# Mutating a minibinder against a Vibrio DUF5329 protein

The target was a DUF5329 domain-containing protein from Vibrio.

Target sequence: MKKFIGLLLLVSTMSDASPTSDQEITALLNVLQHSDCQFERSGTWYSGERAAAHLQDKWDYAKDEIDSSETFIRKIATGSWLTGSSYHVKCDQTMTTSAQWLNTQLQQLRTSQQSSPADSLQ

Starting binder sequence: SEEEEEEEEEDELERYLDGFQFAVEKAEKVFRKMGGSEEEIQRFKAAAAEIAERIIKEFRAAMAQQ

The two are predicted to dock like this:
Amino acid sequence: MKKFIGLLLLVSTMSDASPTSDQEITALLNVLQHSDCQFERSGTWYSGERAAAHLQDKWDYAKDEIDSSETFIRKIATGSWLTGSSYHVKCDQTMTTSAQWLNTQLQQLRTSQQSSPADSLQ
Amino acid sequence: SEEEEEEEEEDELERYLDGFQFAVEKAEKVFRKMGGSEEEIQRFKAAAAEIAERIIKEFRAAMAQQ
């Protein structure tokens, strides 16, 4: 009778693939891109698509300095690097800062990834 | 349309200025590492701010001529 010796396992392909801040930031930009909100910077209102493209550019410039989604919101999405003016979001006549809006979106993303949605709504 | 082109051009100006300001901040960091005084650094930042204001003014003047 033939015996086969041990199965060779090919396991060198997967690293520790936890979600990264890059994955979260990409999801935030996707939410922003597809939102029906208007996004204000320096007195001009833009669509979510154009606002997402702008924040993508800023993130590309500073990617090596951004190590968390919270740092992205604070350093990239909060306001103008040049003037310090805050960015704003208006959804259905309700206006907030971009930082507040994005922090809310971040918490919603994290809650849905835990497979137990929105416990605070109970 | 011409309104959409003007928004796109203004958007591109701001995205360019983001890169400019990022470069200024990186240069400031190097300046401090090399022992630059606070006075020297503030003069550098003031000169950079003047350049940014001129770029904005010239861009907006060019847009007004369309």

All structures and binding effects described here were computed, and none has been checked by experiment.

## The first helix, from His54 and Arg50 to the target's Trp81 loop

The first trial made D18Y in the starting design, the initial template. Asp18, on the binder's first helix, hydrogen-bonded to the target's His54 and lay against its Lys58 and Trp81. The variant's predicted interaction was far weaker than the template's. It could not be placed reliably on the target, perhaps because a bulky, neutral ring suits this polar site less well than a short carboxylate.

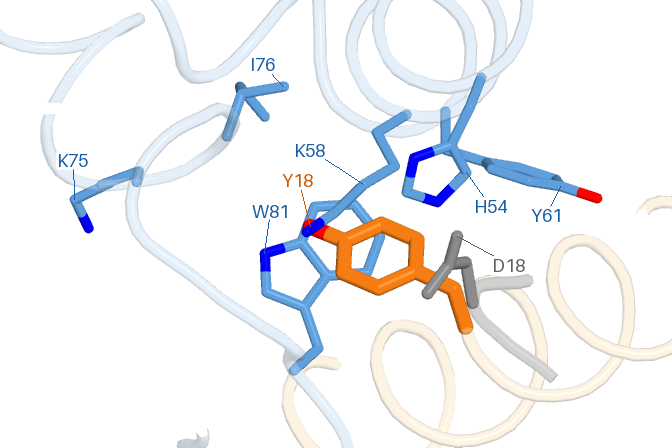
D18Y overlaid on the template's pose near the target's His54, Lys58 and Trp81, with the old side chain gray, the new one orange and target residues blue. The close-ups each come from a single predicted structure, whose polar contacts are dashed; the text goes by what most predictions agree on, which may be fewer bonds.

The second trial combined E10Y, D11E and A52M. Glu10 grazed the target's Thr44 and Tyr46, Asp11 formed salt bridges with its Arg41 and Arg50, and Ala52, on the second helix, brushed its Leu82. Relative to the template, these mutations sharply lowered predicted affinity. No dependable complex emerged, and although every side chain had grown, none could be singled out.

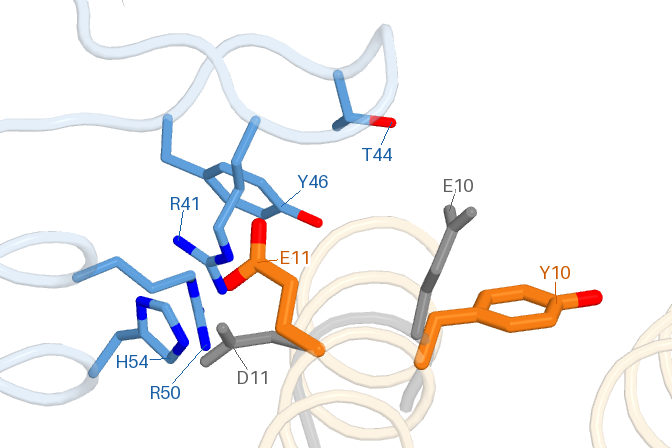
D11E and E10Y overlaid on the template's pose near the target's Arg41, Tyr46 and Arg50.

The third trial made F20M, replacing a first-helix phenylalanine that had no lasting contact with the target. This binder was a stronger predicted hit and became the template. Met20 settled against the target's Leu82, and the pose shifted. The binder's Gln21 gained a hydrogen bond to the target's Ser80, and its Phe22 left Trp81 and met Lys58 and Ile76, while its Asp11 lost nonpolar contact with Arg50. Flexible methionine probably fitted the target's leucine better than a rigid ring could.

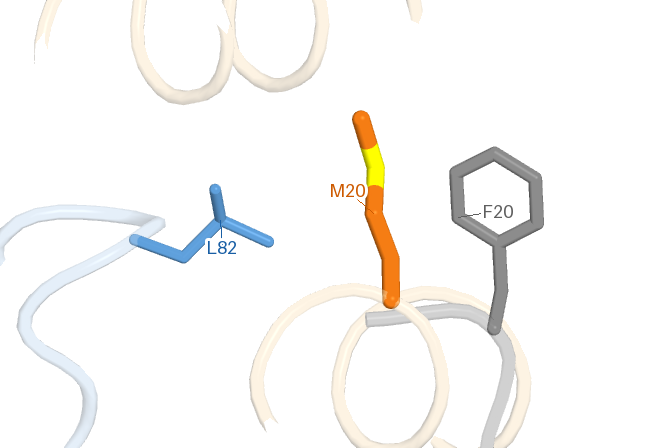
F20M beside the target's Leu82.

The fourth trial paired Q21E with F22V. Gln21 hydrogen-bonded to the target's Ser80 and rested on Trp81 and Leu82, while Phe22 lay against the target's Lys58, Tyr61, Ala62 and Ile76. The modelled interaction gained strength over the template's, and both mutations were carried forward. Glu21 kept the old contacts, adding a salt bridge to the target's Lys58 and hydrogen bonds to the side chain and backbone of Trp81. Val22 retained only Tyr61 and Ala62. A carboxylate plausibly suited these hydrogen-bond donors, though the smaller residue at 22 may also have helped.

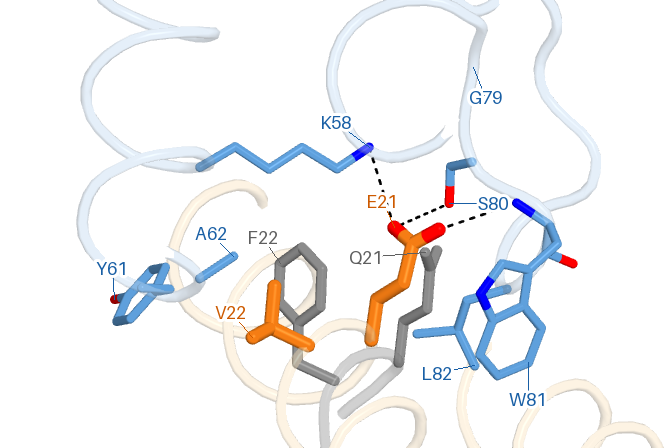
Q21E and F22V with the target's Lys58, Tyr61, Ala62, Ser80 and Trp81.

The fifth trial made E14L and E21N. Glu14 formed a salt bridge with the target's Arg41 and touched His54, and Glu21 linked the target's Lys58 to its Trp81 loop. Predicted affinity fell far below the template's. The binder's position became uncertain. Both charges were gone, and asparagine may have been too short to reach the loop.

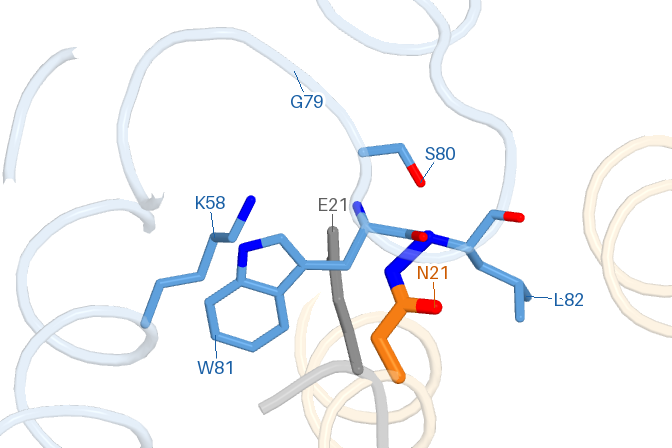
E21N with the target's Lys58, Ser80, Trp81 and Leu82.

The sixth trial combined M20Q, E25Q and A48G. Met20 lay against the target's Leu82, which Ala48 only grazed, and Glu25 rested on and hydrogen-bonded to the target's Trp81. This was a much weaker predicted hit than the template. With no trustworthy model of the complex, the cause was open: a polar group facing leucine, a lost charge or a glycine loosening the second helix.

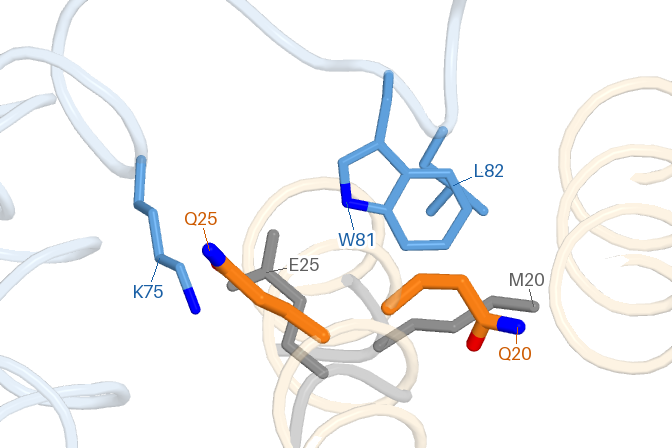
E25Q and M20Q overlaid on the template's pose near the target's Trp81 and Leu82.

The seventh trial made E7V and I56Q. Glu7 formed a salt bridge with the target's Arg50, and Ile56, on the second helix, touched its Thr83. The computed interaction lost a great deal of strength against the template. No convincing placement was found. Valine cannot pair with arginine, and glutamine gave up a hydrophobic surface, so either could have mattered.

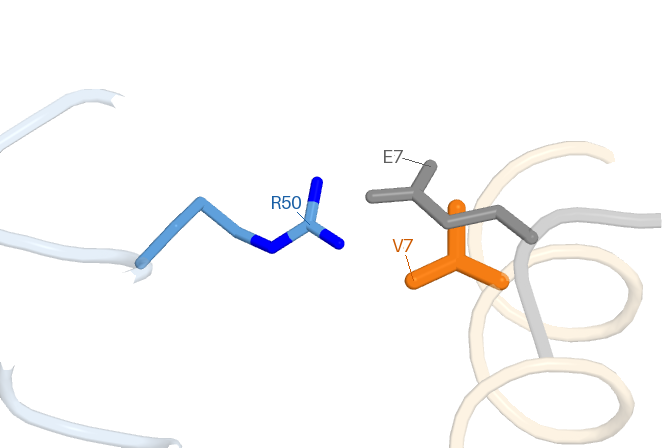
E7V overlaid on the template's pose near the target's Arg50.

## The face opposite the target's Tyr61

The eighth trial combined R15L, D18E and G19S. Arg15 touched the target's Asp57, Asp18 held its His54 and Lys58, and Gly19 just reached its Tyr61. With the template as the baseline, the mutations greatly lowered expected affinity. The complex was too uncertain to interpret. Position 18 may need aspartate's length as well as its charge, but the other mutations clouded that inference.

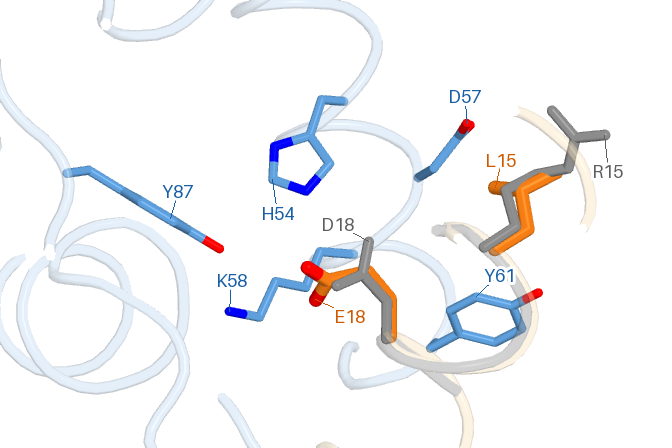
D18E and R15L overlaid on the template's pose near the target's His54, Asp57 and Lys58.

The ninth trial made G19I, V22A and A49Q. Gly19 skimmed the target's Tyr61, Val22 lay against Tyr61 and Ala62, and Ala49, on the second helix, skimmed the target's Leu82. The binder was a stronger predicted hit than the template and replaced it. Ile19 and the binder's Arg15 now leaned on Tyr61, and Ala22 kept valine's partners. Gln49 hydrogen-bonded to the backbone of Trp81 and lay along Trp81 and Leu82. The binder's Glu21 lost its Lys58 salt bridge and its Trp81 backbone bond. Better coverage of the tyrosine and the loop apparently outweighed those losses.

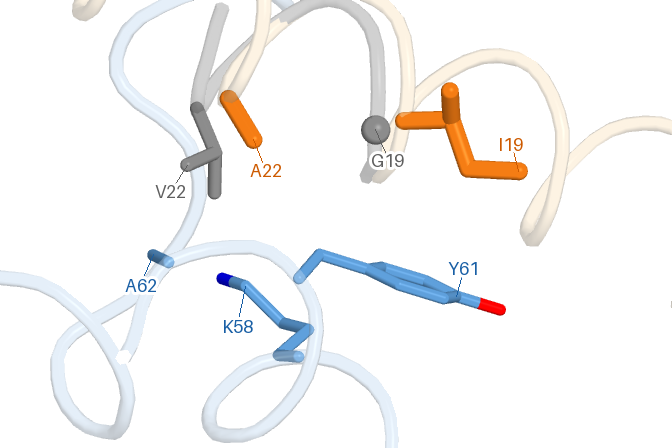
V22A and G19I with the target's Lys58, Tyr61 and Ala62.

The tenth trial combined I19M, M20I and A22Y. Ile19 rested on the target's Tyr61, Met20 on its Leu82, and Ala22 on its Tyr61 and Ala62. The predicted interaction was weaker than the template's. Each new residue kept the same partners, but the binder's Arg15 and Asp18 lost contact with Tyr61. The large ring at 22 may have held the helix away, though it was not tested alone.

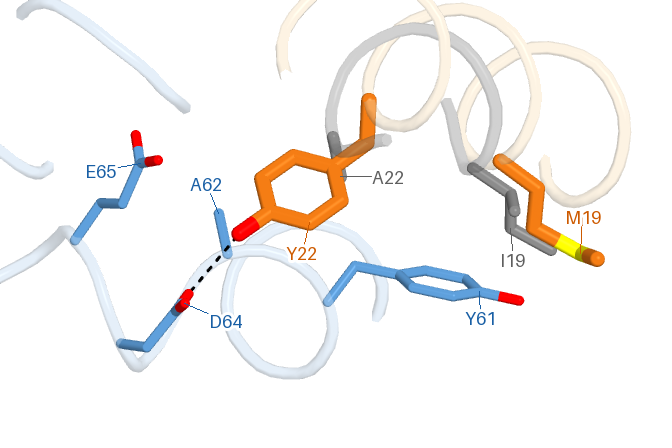
A22Y and I19M with the target's Tyr61 and Ala62.

## The ends of the interface and the target's Trp81 loop

The eleventh trial made D11E, E14G and E25D. Asp11 paired with the target's Arg50, Glu14 with its Arg41 and His54, and Glu25 with its Trp81. Predicted affinity stayed about level with the template's, and the mutations were not kept. Glu11 preserved the salt bridge, Asp25 preserved both the hydrogen bond and the packing, and Gly14 made no lasting contact. Glu14 thus seemed dispensable, unless the other mutations compensated.

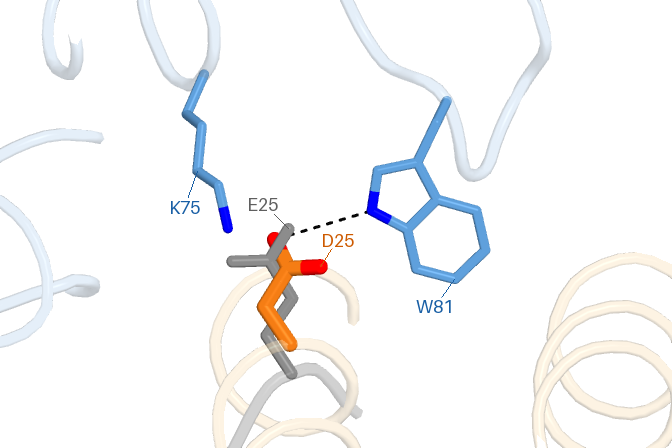
E25D with the target's Lys75 and Trp81.

The twelfth trial paired E7Y with E25L. Glu7 formed a salt bridge with the target's Arg50, and Glu25 hydrogen-bonded to its Trp81. This binder was a weaker predicted hit than the template. Tyr7 found no stable partner, and Leu25 lay against the target's Glu65 instead of Trp81. The binder's Glu21 regained its Lys58 salt bridge and Trp81 backbone bond, evidently without offsetting the lost polar contacts.

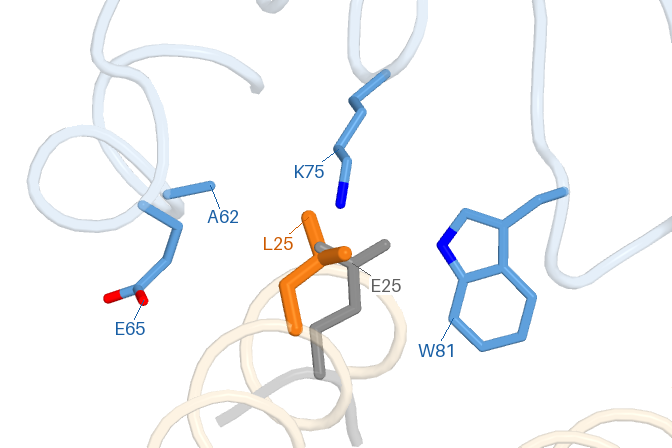
E25L with the target's Glu65, Lys75 and Trp81.

The thirteenth trial made E10A, at a first-helix position with no persistent target contact in the template. The modelled interaction roughly kept its strength, and the template was unchanged. Ala10 also touched nothing consistently, suggesting that the glutamate contributed little.

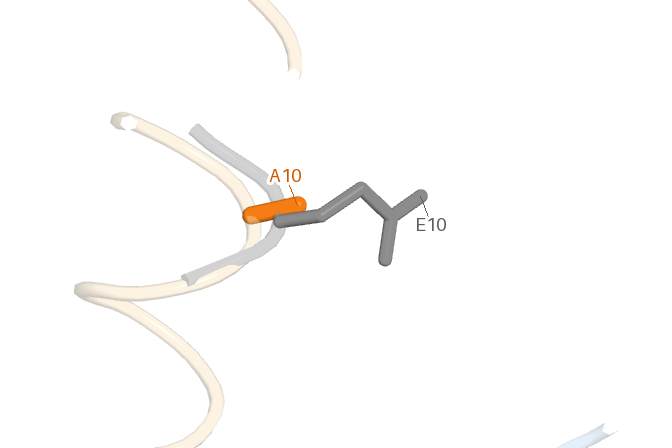
E10A, with no target residue close enough to be drawn.

The fourteenth trial combined I19L, E25V and I56L. Ile19 lay on the target's Tyr61, Glu25 hydrogen-bonded to its Trp81, and Ile56 touched its Thr83. Against the template, these mutations lowered predicted affinity steeply. Both leucines kept their partners, and the binder's Glu21 recovered its bond to the Trp81 backbone, but Val25 only brushed the target's Glu65. Losing the hydrogen bond at 25 probably contributed, although the contacts did not explain so large a drop.

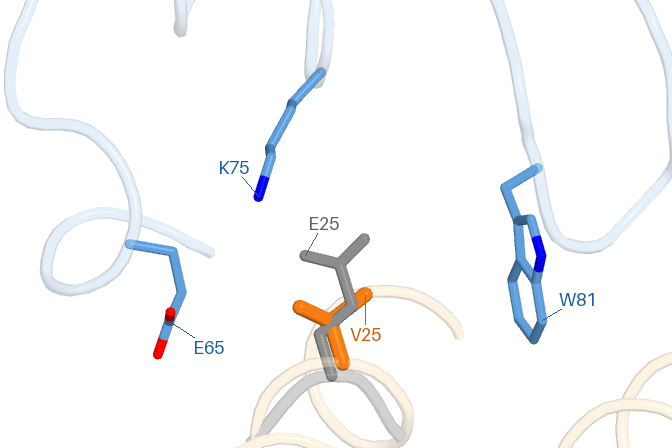
E25V with the target's Glu65, Lys75 and Trp81.

The fifteenth trial made E21D, Q49F and A52S. Glu21 hydrogen-bonded to the target's Ser80 and Trp81, Gln49 to the backbone of Trp81, and Ala52 rested on the target's Leu82. The result was a far weaker predicted hit than the template. It had no reliable docked position. A shorter acid, a ring unable to make glutamine's hydrogen bond and a hydroxyl facing leucine could each have loosened the hold on the loop.

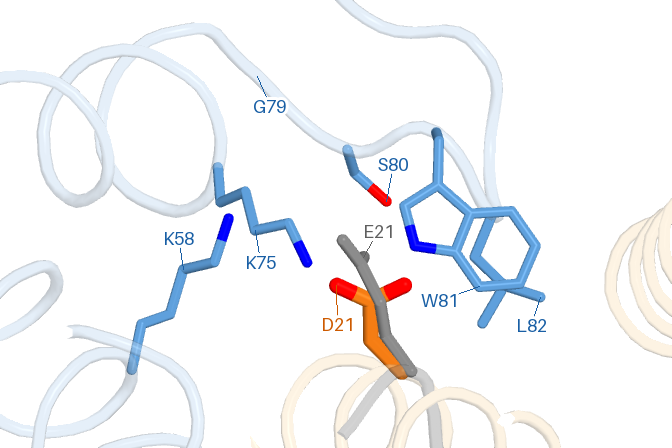
E21D overlaid on the template's pose near the target's Ser80, Trp81 and Leu82.

The sixteenth trial combined D18S, A22Q and E25R. Asp18 contacted the target's His54, Lys58 and Tyr61, Ala22 its Tyr61 and Ala62, and Glu25 its Trp81. The expected interaction was much weaker than the template's. The model did not settle on a credible complex. Losing both acids and adding a positive charge near the target's lysines may have been costly, as may the extra bulk at 22.

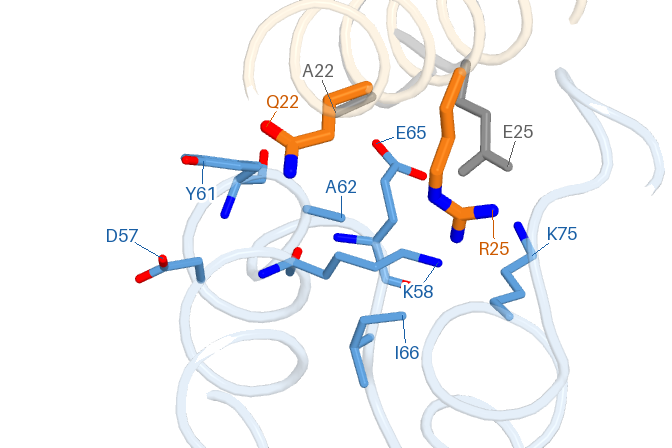
E25R and A22Q overlaid on the template's pose near the target's Lys58, Tyr61, Ala62 and Lys75.

The seventeenth trial made E8R, A23K and E25D, all on the first helix. Glu8 and Ala23 had no sustained target contact, while Glu25 lay against and hydrogen-bonded to the target's Trp81. With the template as the baseline, the mutations raised predicted affinity and were kept. Arg8 and Lys23 made no lasting contacts either, and Asp25 retained only the hydrogen bond. The contacts did not account for the gain.

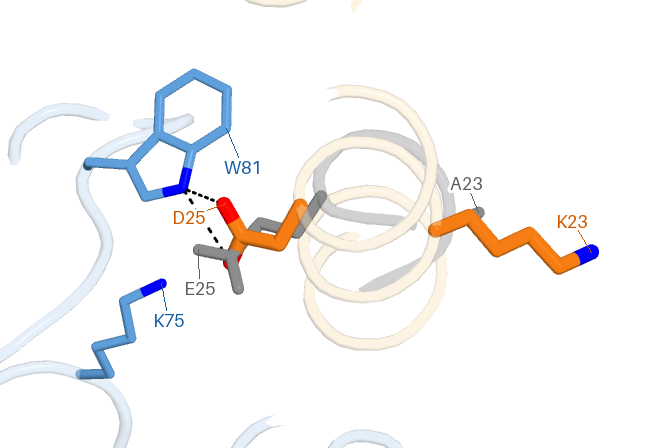
E25D and A23K with the target's Lys75 and Trp81.

## What the target asks of a binder

That last variant was the best overall, predicted to bind far better than the start through a confidently modelled interface. It carried E8R, G19I, F20M, Q21E, F22A, A23K, E25D and A49Q.

Final binder sequence: SEEEEEEREEDELERYLDIMEAKVDKAEKVFRKMGGSEEEIQRFKAAAQEIAERIIKEFRAAMAQQ

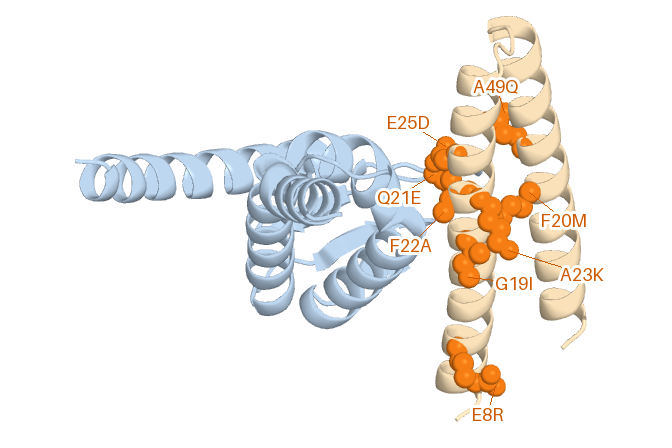
The final complex, with the target pale blue, the binder pale orange and side chains that differ from the start as orange spheres.

The predictions favored a binder that held the target's Ser80, Trp81 and Leu82 with both helices. Glutamate at binder position 21, an acid at 25 and glutamine at 49 supplied hydrogen bonds. The binder's Met20 and Ala52 covered Leu82, and its Val24 and Lys45 lay against Trp81. Opposite the target's Tyr61 and Ala62, the favored arrangement was isoleucine at 19 and a small residue at 22, supported by the binder's Arg15.

Elsewhere the models favored complementary polar groups: aspartate at 18 for the target's His54 and Lys58, acids at 7 and 11 for its Arg50, and lysine at 29 for its Glu65. Positions 10 and 14 appeared more forgiving.

The predictions argued most directly against tyrosine at 18. They also disfavored shortening residue 21, removing the acid at 7 or 25, enlarging residue 22 and placing polar side chains at 20 or 52, though each of those changes was tested only alongside other mutations.